A minibinder against a Leucothrix PIN domain nuclease

The binder covered a mostly helical surface of a PIN domain nuclease from Leucothrix, where a patch of hydrophobic side chains was bordered by polar residues, acidic residues and loops. Structures and outcomes alike were computed rather than measured, with each effect judged by comparing predicted interfaces.

Target sequence: MLLVESNIFIYAILPEHKKLLNWLVKQHFAVAETTLVEVLGFHRLPAEDAQSLEHLFNIATILPMSRAIVDQAIALRQQRKMSLGDSLIAATALDHGISLVTRNTSDFEWIESLVFEDVSHFFEN

Starting binder sequence: MKTLKEKVEIITEKYEKLKKKLDRILSNEATKEEAKDFYEEVYENYSKVESEIVKDIKESGDEKYLDRVKKFLLVFVQARNLYLKYKKEQ

Predicted starting complex, target first:
Amino acid sequence: MLLVESNIFIYAILPEHKKLLNWLVKQHFAVAETTLVEVLGFHRLPAEDAQSLEHLFNIATILPMSRAIVDQAIALRQQRKMSLGDSLIAATALDHGISLVTRNTSDFEWIESLVFEDVSHFFEN
Amino acid sequence: MKTLKEKVEIITEKYEKLKKKLDRILSNEATKEEAKDFYEEVYENYSKVESEIVKDIKESGDEKYLDRVKKFLLVFVQARNLYLKYKKEQ
Repeated sequence: MLLVESNIFIYAILPEHKKLLNWLVKQHFAVAETTLVEVLGFHRLPAEDAQSLEHLFNIATILPMSRAIVDQAIALRQQRKMSLGDSLIAATALDHGISLVTRNTSDFEWIESLVFEDVSHFFEN
Repeated sequence: MKTLKEKVEIITEKYEKLKKKLDRILSNEATKEEAKDFYEEVYENYSKVESEIVKDIKESGDEKYLDRVKKFLLVFVQARNLYLKYKKEQ
């Protein structure tokens, strides 16, 4: 099972990233509850994009927030400057012991125990 | 009411038919009307799959059944993107 960060979902529904979507639908993928809020709660999200993202999230395994995830996210943010969203997605991946799907492994690689599925090659021209 | 297996067989047949139609449309350059009509057909079928069976398939834990829903979603997003291309070009 792979945990997918918010930006990957947003890119996957775009016509220029068909290969990314094809790859993603072959995976058993998960989404954090905090990612749902981040993505679907964005006030400028076009309705057509929201519809497609809701379909993706409906087939995803949804991983709920927990006290353990919160505590891990706090510890990560105390060690290095990182966004709230990045700390929560990293903590969710660590808590479940699953790989994080990201375009930018460099943002997270300082977290020793975190394992990645690097999808940056889908964004090469 | 049909069993989960019977429902999955029905959506698999619908997917195969729609996938063949998508491949033909993509090979022959769709008209605006073809793209619109195809998107509406796929949207109705996928919405029915979502409302009626997606929860049951996820609860079953059967990856083969879930894979069929995922393939159908792929056809839906491709049909949507095709239609949006022609709508934008107007």

The 90-residue binder met the target with its second and third helices. Each step made one edit to the working design, the best so far, which changed only when an edit improved on it.

Step 1 was K58A, in the binder's second helix. Predicted affinity fell sharply. Lys58 had hydrogen bonded to the backbone of target Asn58 and Ala60 and rested against Ile59. Alanine has neither the reach nor the amino group for this, and no reliable complex was modelled.

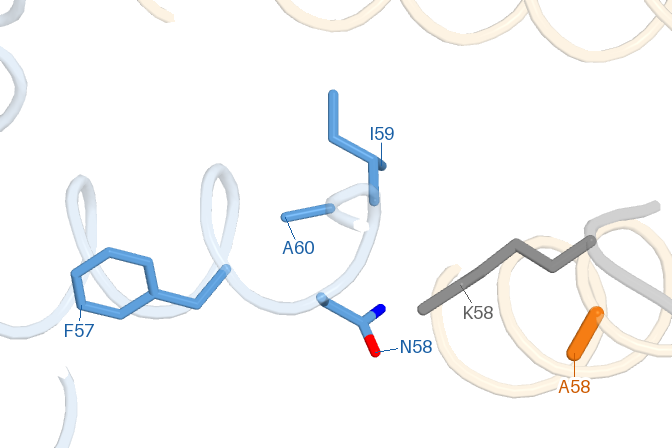
K58A (old side chain gray, new orange) laid onto the earlier pose, with target Asn58, Ile59 and Ala60 in blue. Only one of the repeated predictions is pictured each time, with dashes for its possible hydrogen bonds; the description keeps to bonds found in a majority of the models.

Step 2 was R80Y, in the third helix. With it in place, the target was predicted to be engaged less well. Arg80 had formed a salt bridge with target Asp49, hydrogen bonded to Ser52 and touched Glu48. Tyrosine still touched Glu48 and hydrogen bonded to Asp49, but lost the Ser52 bond and the charge pairing, which probably mattered beside two acidic residues.

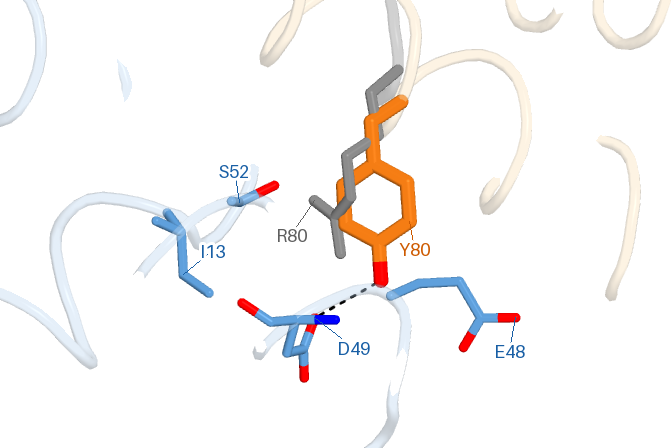
R80Y beside target Glu48, Asp49 and Ser52.

Step 3 was K58L. The complex was likely much looser than with the working design, and its arrangement was uncertain. Leucine offers more hydrophobic surface than alanine, yet it too lacks a side-chain donor. This suggested that lysine's bonds to the target backbone mattered more than its contact with Ile59.

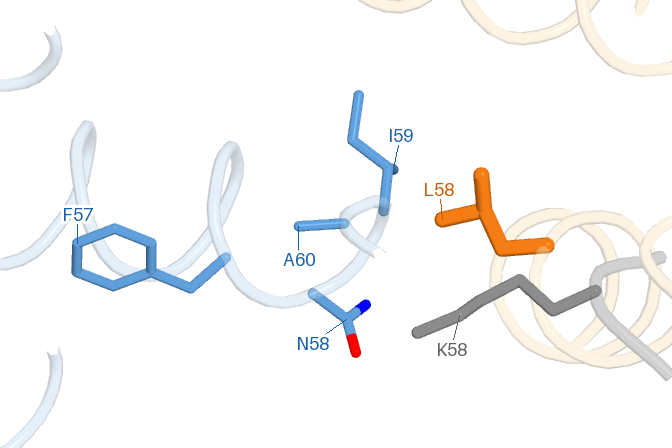
K58L laid onto the earlier pose, near target Asn58, Ile59 and Ala60.

Step 4 was L73N, in the third helix. Computed affinity dropped steeply, and the binder could not be placed with confidence. Leu73 had sat against target His55, Leu56 and Ile59. Asparagine is similar in size, but its polar amide was probably a poor match for that largely hydrophobic patch.

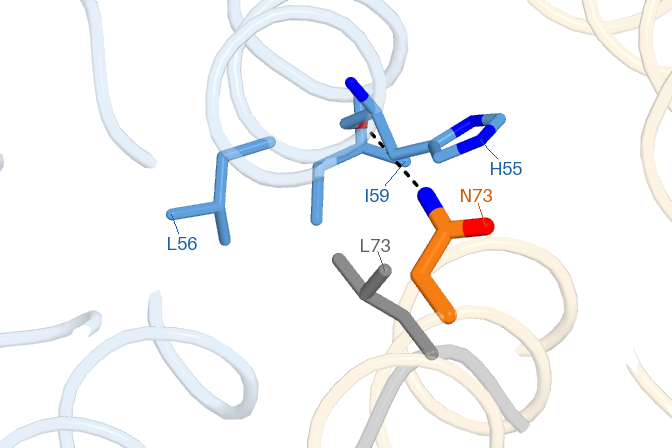
L73N beside target His55, Leu56 and Ile59.

Step 5 was V77R, one turn further along. Predicted engagement was far worse, with no dependable pose. Val77 had made a hydrophobic contact with target Leu21, and a long, charged arginine presumably could not be accommodated there.

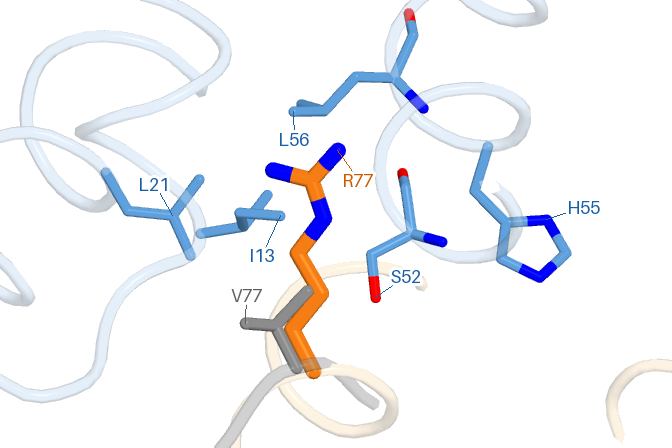
V77R laid onto the earlier pose, near target Ile13, Leu21 and Leu56.

Step 6 was L73Y. The modelled complex was tighter than with the working design. Tyrosine kept leucine's contacts with target His55, Leu56 and Ile59, reached Leu21 as well, and hydrogen bonded to the backbone of Ser52. The larger ring appeared to fill the patch more completely. L73Y was carried forward.

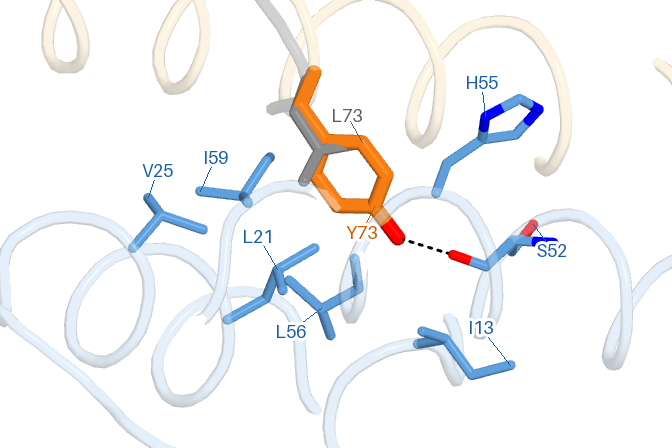
L73Y among target Leu21, Ser52, His55, Leu56 and Ile59.

Step 7 was K70I, in the third helix. Predicted affinity was greatly diminished. Lys70 had lain against target Val25 and Ile59 while hydrogen bonding to the backbone of Val25 and Gln27. Isoleucine can supply hydrophobic contact but not those bonds, a likely reason why no convincing complex emerged.

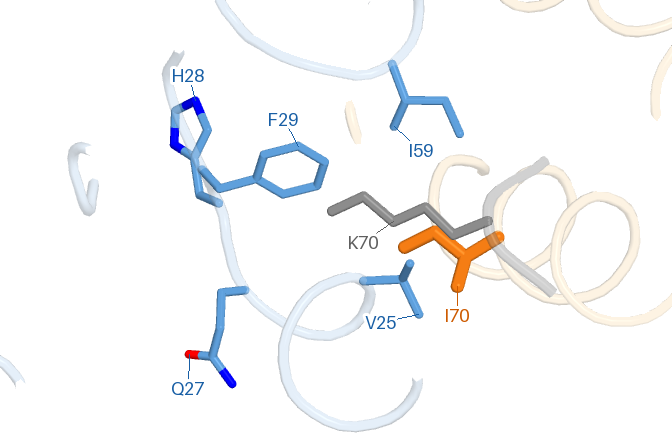
K70I laid onto the earlier pose, near target Val25, Gln27 and Ile59.

Step 8 was K70R. The target was engaged less well in the prediction. Arginine preserved the positive charge, the contacts with target Val25 and Ile59 and the bond to the Gln27 backbone, but lost the bond to Val25. Its broad, flat end may have fitted these backbone oxygens less neatly than lysine's compact amino group.

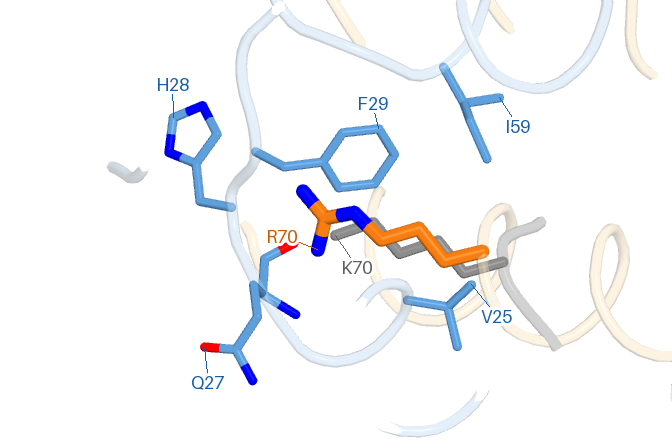
R70 from the K70R edit, beside target Val25, Gln27 and Ile59.

Step 9 was K70E. The complex was likely far looser, and the binder's position was left unresolved. Glutamate reversed the charge and could not donate hydrogen bonds to the backbone oxygens of target Val25 and Gln27, which would be expected to repel it.

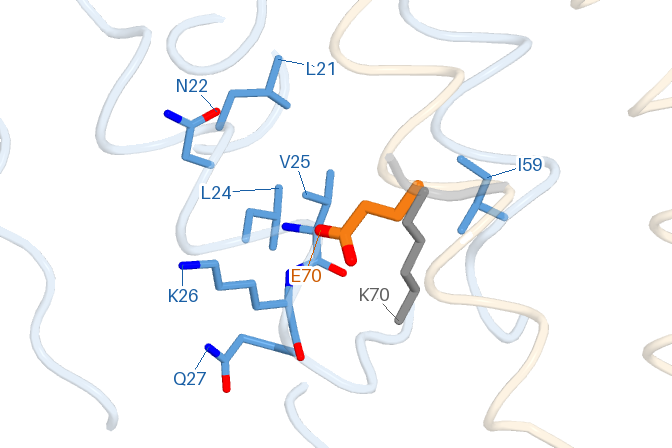
K70E laid onto the earlier pose, near target Val25, Lys26 and Gln27.

Step 10 was F76Y, in the third helix. Predicted affinity improved. Phe76 had touched only target His55. Tyrosine kept that contact, leaned on Ser52 and hydrogen bonded to Gln51 and Ser52, so the added hydroxyl seemed to suit this polar stretch. In the second helix, binder Tyr39 gained a bond to target Glu48 and binder Tyr43 one to His55, although binder Arg80 and Lys87 lost their hold on Glu48. F76Y joined the working design.

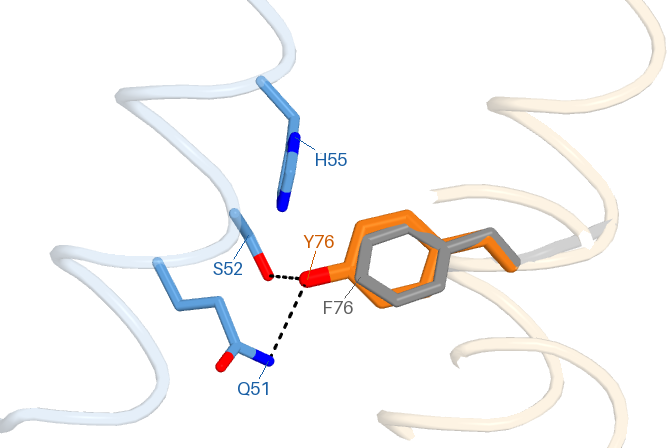
F76Y beside target Gln51, Ser52 and His55.

Step 11 was Y46S, in the second helix. With serine in place, modelled engagement was worse. Tyr46 had rested its ring on target His55, which serine only grazed. Binder Tyr39 and Tyr43 also lost their bonds to Glu48 and His55, and new contacts with target Asn58 and Ser52 apparently did not compensate.

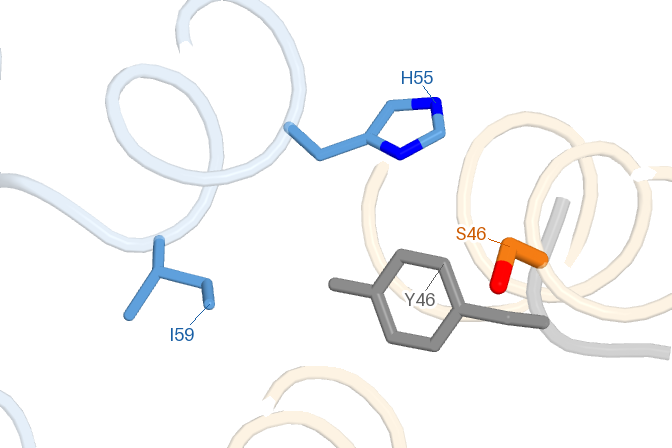
Y46S near target His55 and Ile59.

Step 12 was Y46E. The predicted complex was much looser than with the working design. Glutamate made only glancing contact with target Gln51 and His55, while binder Tyr39 and Tyr43 lost hydrogen bonds to Glu48, Gln51 and His55. Both replacements suggested that the ring at position 46 covered His55 and helped seat the neighboring tyrosines.

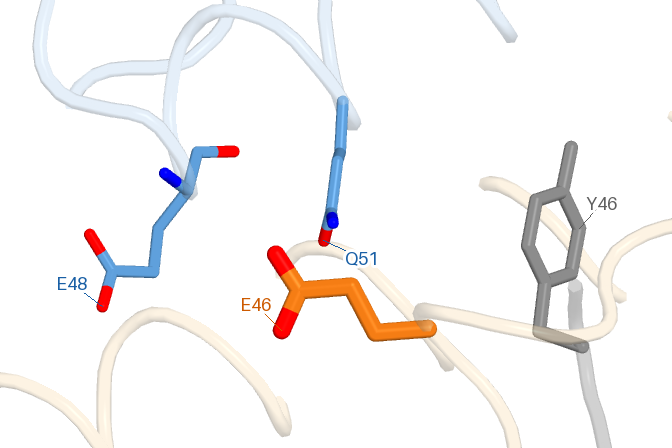
Y46E near target Glu48 and Gln51, with the old binder laid onto the new pose.

Step 13 was Y73L, a return to the starting residue. Computed affinity declined. Leucine held on to target His55, Leu56 and Ile59 but gave up Leu21 and the Ser52 backbone bond, and binder Tyr43 lost bonds to Gln51 and His55. The advantage of tyrosine at position 73 thus persisted with Tyr76 present.

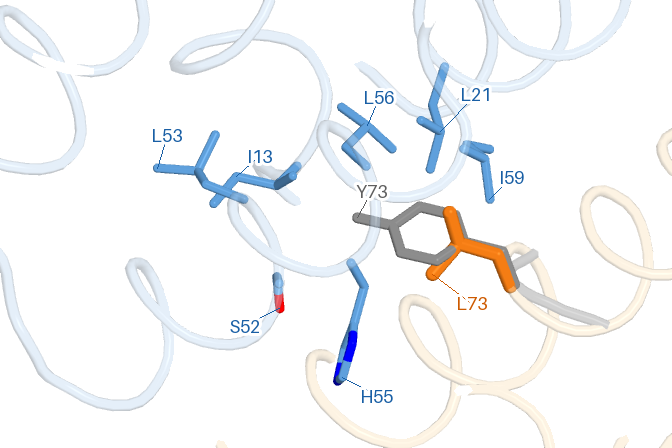
Y73L among target Leu21, Ser52, His55, Leu56 and Ile59.

Step 14 was R80I. The target was predicted to be engaged far less well, and no trustworthy pose was found. By then Arg80 bonded to the backbone of target Ile13 as well as to Asp49 and Ser52. Isoleucine can make none of these polar interactions, which may explain a heavier loss than tyrosine had caused earlier.

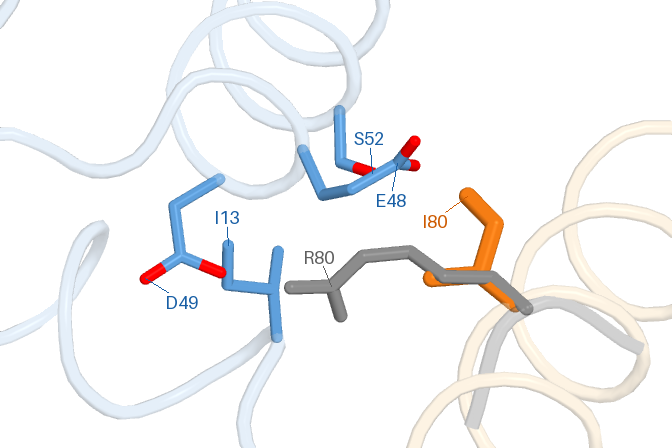
R80I laid onto the earlier pose, near target Ile13, Asp49 and Ser52.

Step 15 was Y73F. The complex was likely about as tight as with the working design. Phenylalanine kept the contacts with target Leu21, His55, Leu56 and Ile59 without the bond to the Ser52 backbone. Since only the hydroxyl had been removed, the ring probably accounted for most of tyrosine's benefit. The working design kept Tyr73.

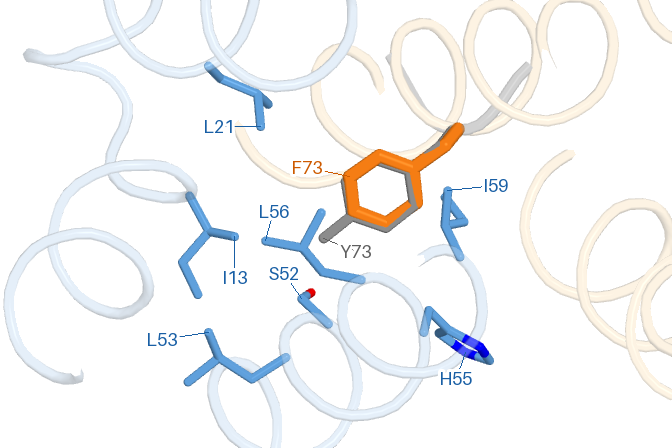
Y73F among target Leu21, Ser52, His55, Leu56 and Ile59.

Step 16 was K70Y. Predicted affinity fell a long way. Tyrosine touched target Phe29 and Ile59 in addition to Val25, but made neither of lysine's bonds to the Val25 and Gln27 backbone. Binder Tyr39 also lost its bond to Glu48. Extra hydrophobic contact seemed no substitute for the amino group.

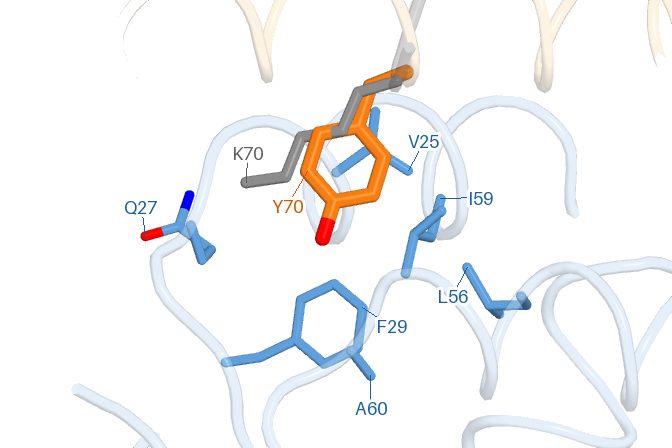
K70Y beside target Val25, Gln27, Phe29 and Ile59.

Step 17 was L74V, in the third helix. With valine in place, predicted engagement was better. Valine touched target Leu21 and Val25 just as leucine had, so its own contacts did not explain the gain. Binder Val77 newly reached target Ile13 and binder Arg80 regained Glu48, perhaps because the shorter side chain let the helix settle closer. L74V was carried forward.

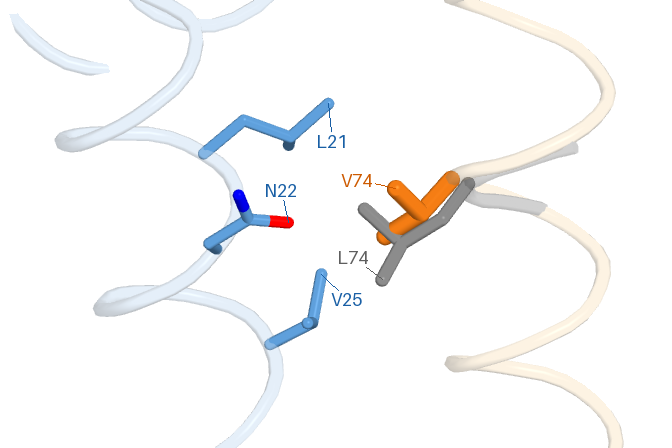
L74V beside target Leu21, Asn22 and Val25.

Step 18 was Y73D. The complex was likely much looser, and its geometry could not be settled. Aspartate removed the ring that had spanned target Leu21, His55, Leu56 and Ile59 and put a charge in its place. As with asparagine, a short polar group appeared ill suited to this patch.

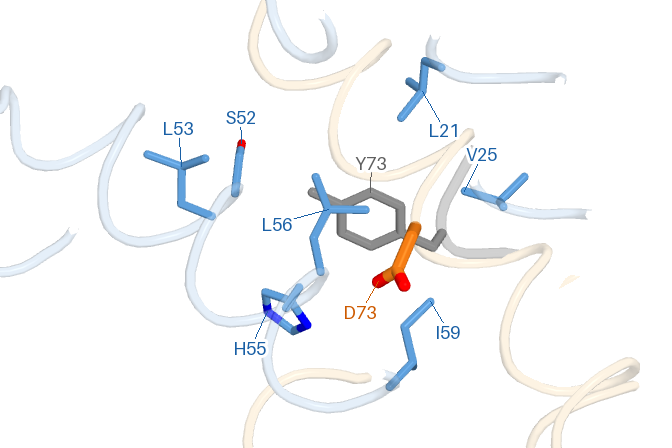
Y73D among target Leu21, His55, Leu56 and Ile59.

Step 19 was N81H, in the third helix. Modelled affinity diminished. Histidine kept asparagine's bond to the backbone of target Ile13 and its contact with Pro15, and added Leu14. Those contacts did not account for the decline. Elsewhere the binder gained contacts with target Asn58 and Ile59, while its Tyr39 came away from Glu48 and Gln51, so the bulkier ring may have shifted the binder.

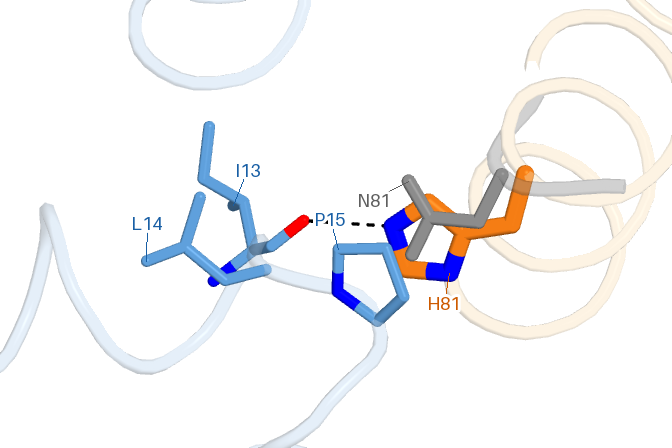
N81H beside target Ile13, Leu14 and Pro15.

The best design overall came from step 17 and carried L73Y, L74V and F76Y. Its interface was modelled with confidence, and it was predicted to bind far better than the starting binder.

Final binder sequence: MKTLKEKVEIITEKYEKLKKKLDRILSNEATKEEAKDFYEEVYENYSKVESEIVKDIKESGDEKYLDRVKKFYVVYVQARNLYLKYKKEQ

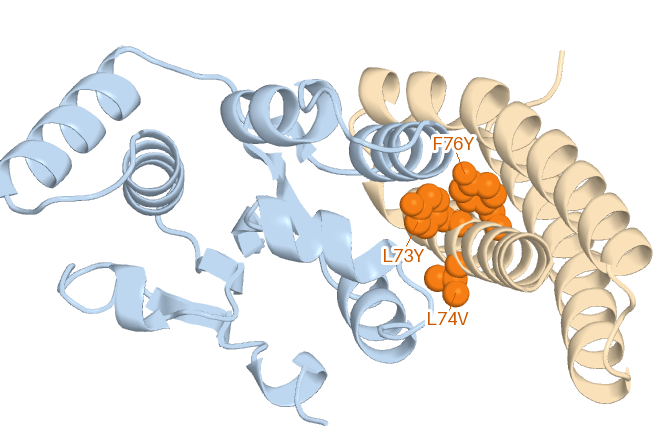
The whole final complex, with the target pale blue, the binder pale orange and the side chains that differ from the start as orange spheres.

For this target, the predictions favored a hydrophobic center with well-matched polar groups around it. Binder position 73 did best with an aromatic ring, tyrosine or phenylalanine, across target Leu21, His55, Leu56 and Ile59. Beside it, valine was preferred to leucine at 74 and to arginine at 77. Tyrosine suited position 46, against target His55, and position 76, where its hydroxyl reached Gln51 and Ser52. Binder Tyr39, Tyr43 and Glu50 added hydrogen bonds along the same target helix, although they were never edited.

Around that center, the predictions favored lysines at binder positions 58 and 70 to bond with the target backbone, arginine at 80 to pair with target Asp49, and asparagine over histidine at 81. They argued against putting polar or charged groups into the hydrophobic center, removing the ring at 46, and exchanging those lysines or the arginine for uncharged side chains, even where the replacement touched more of the target.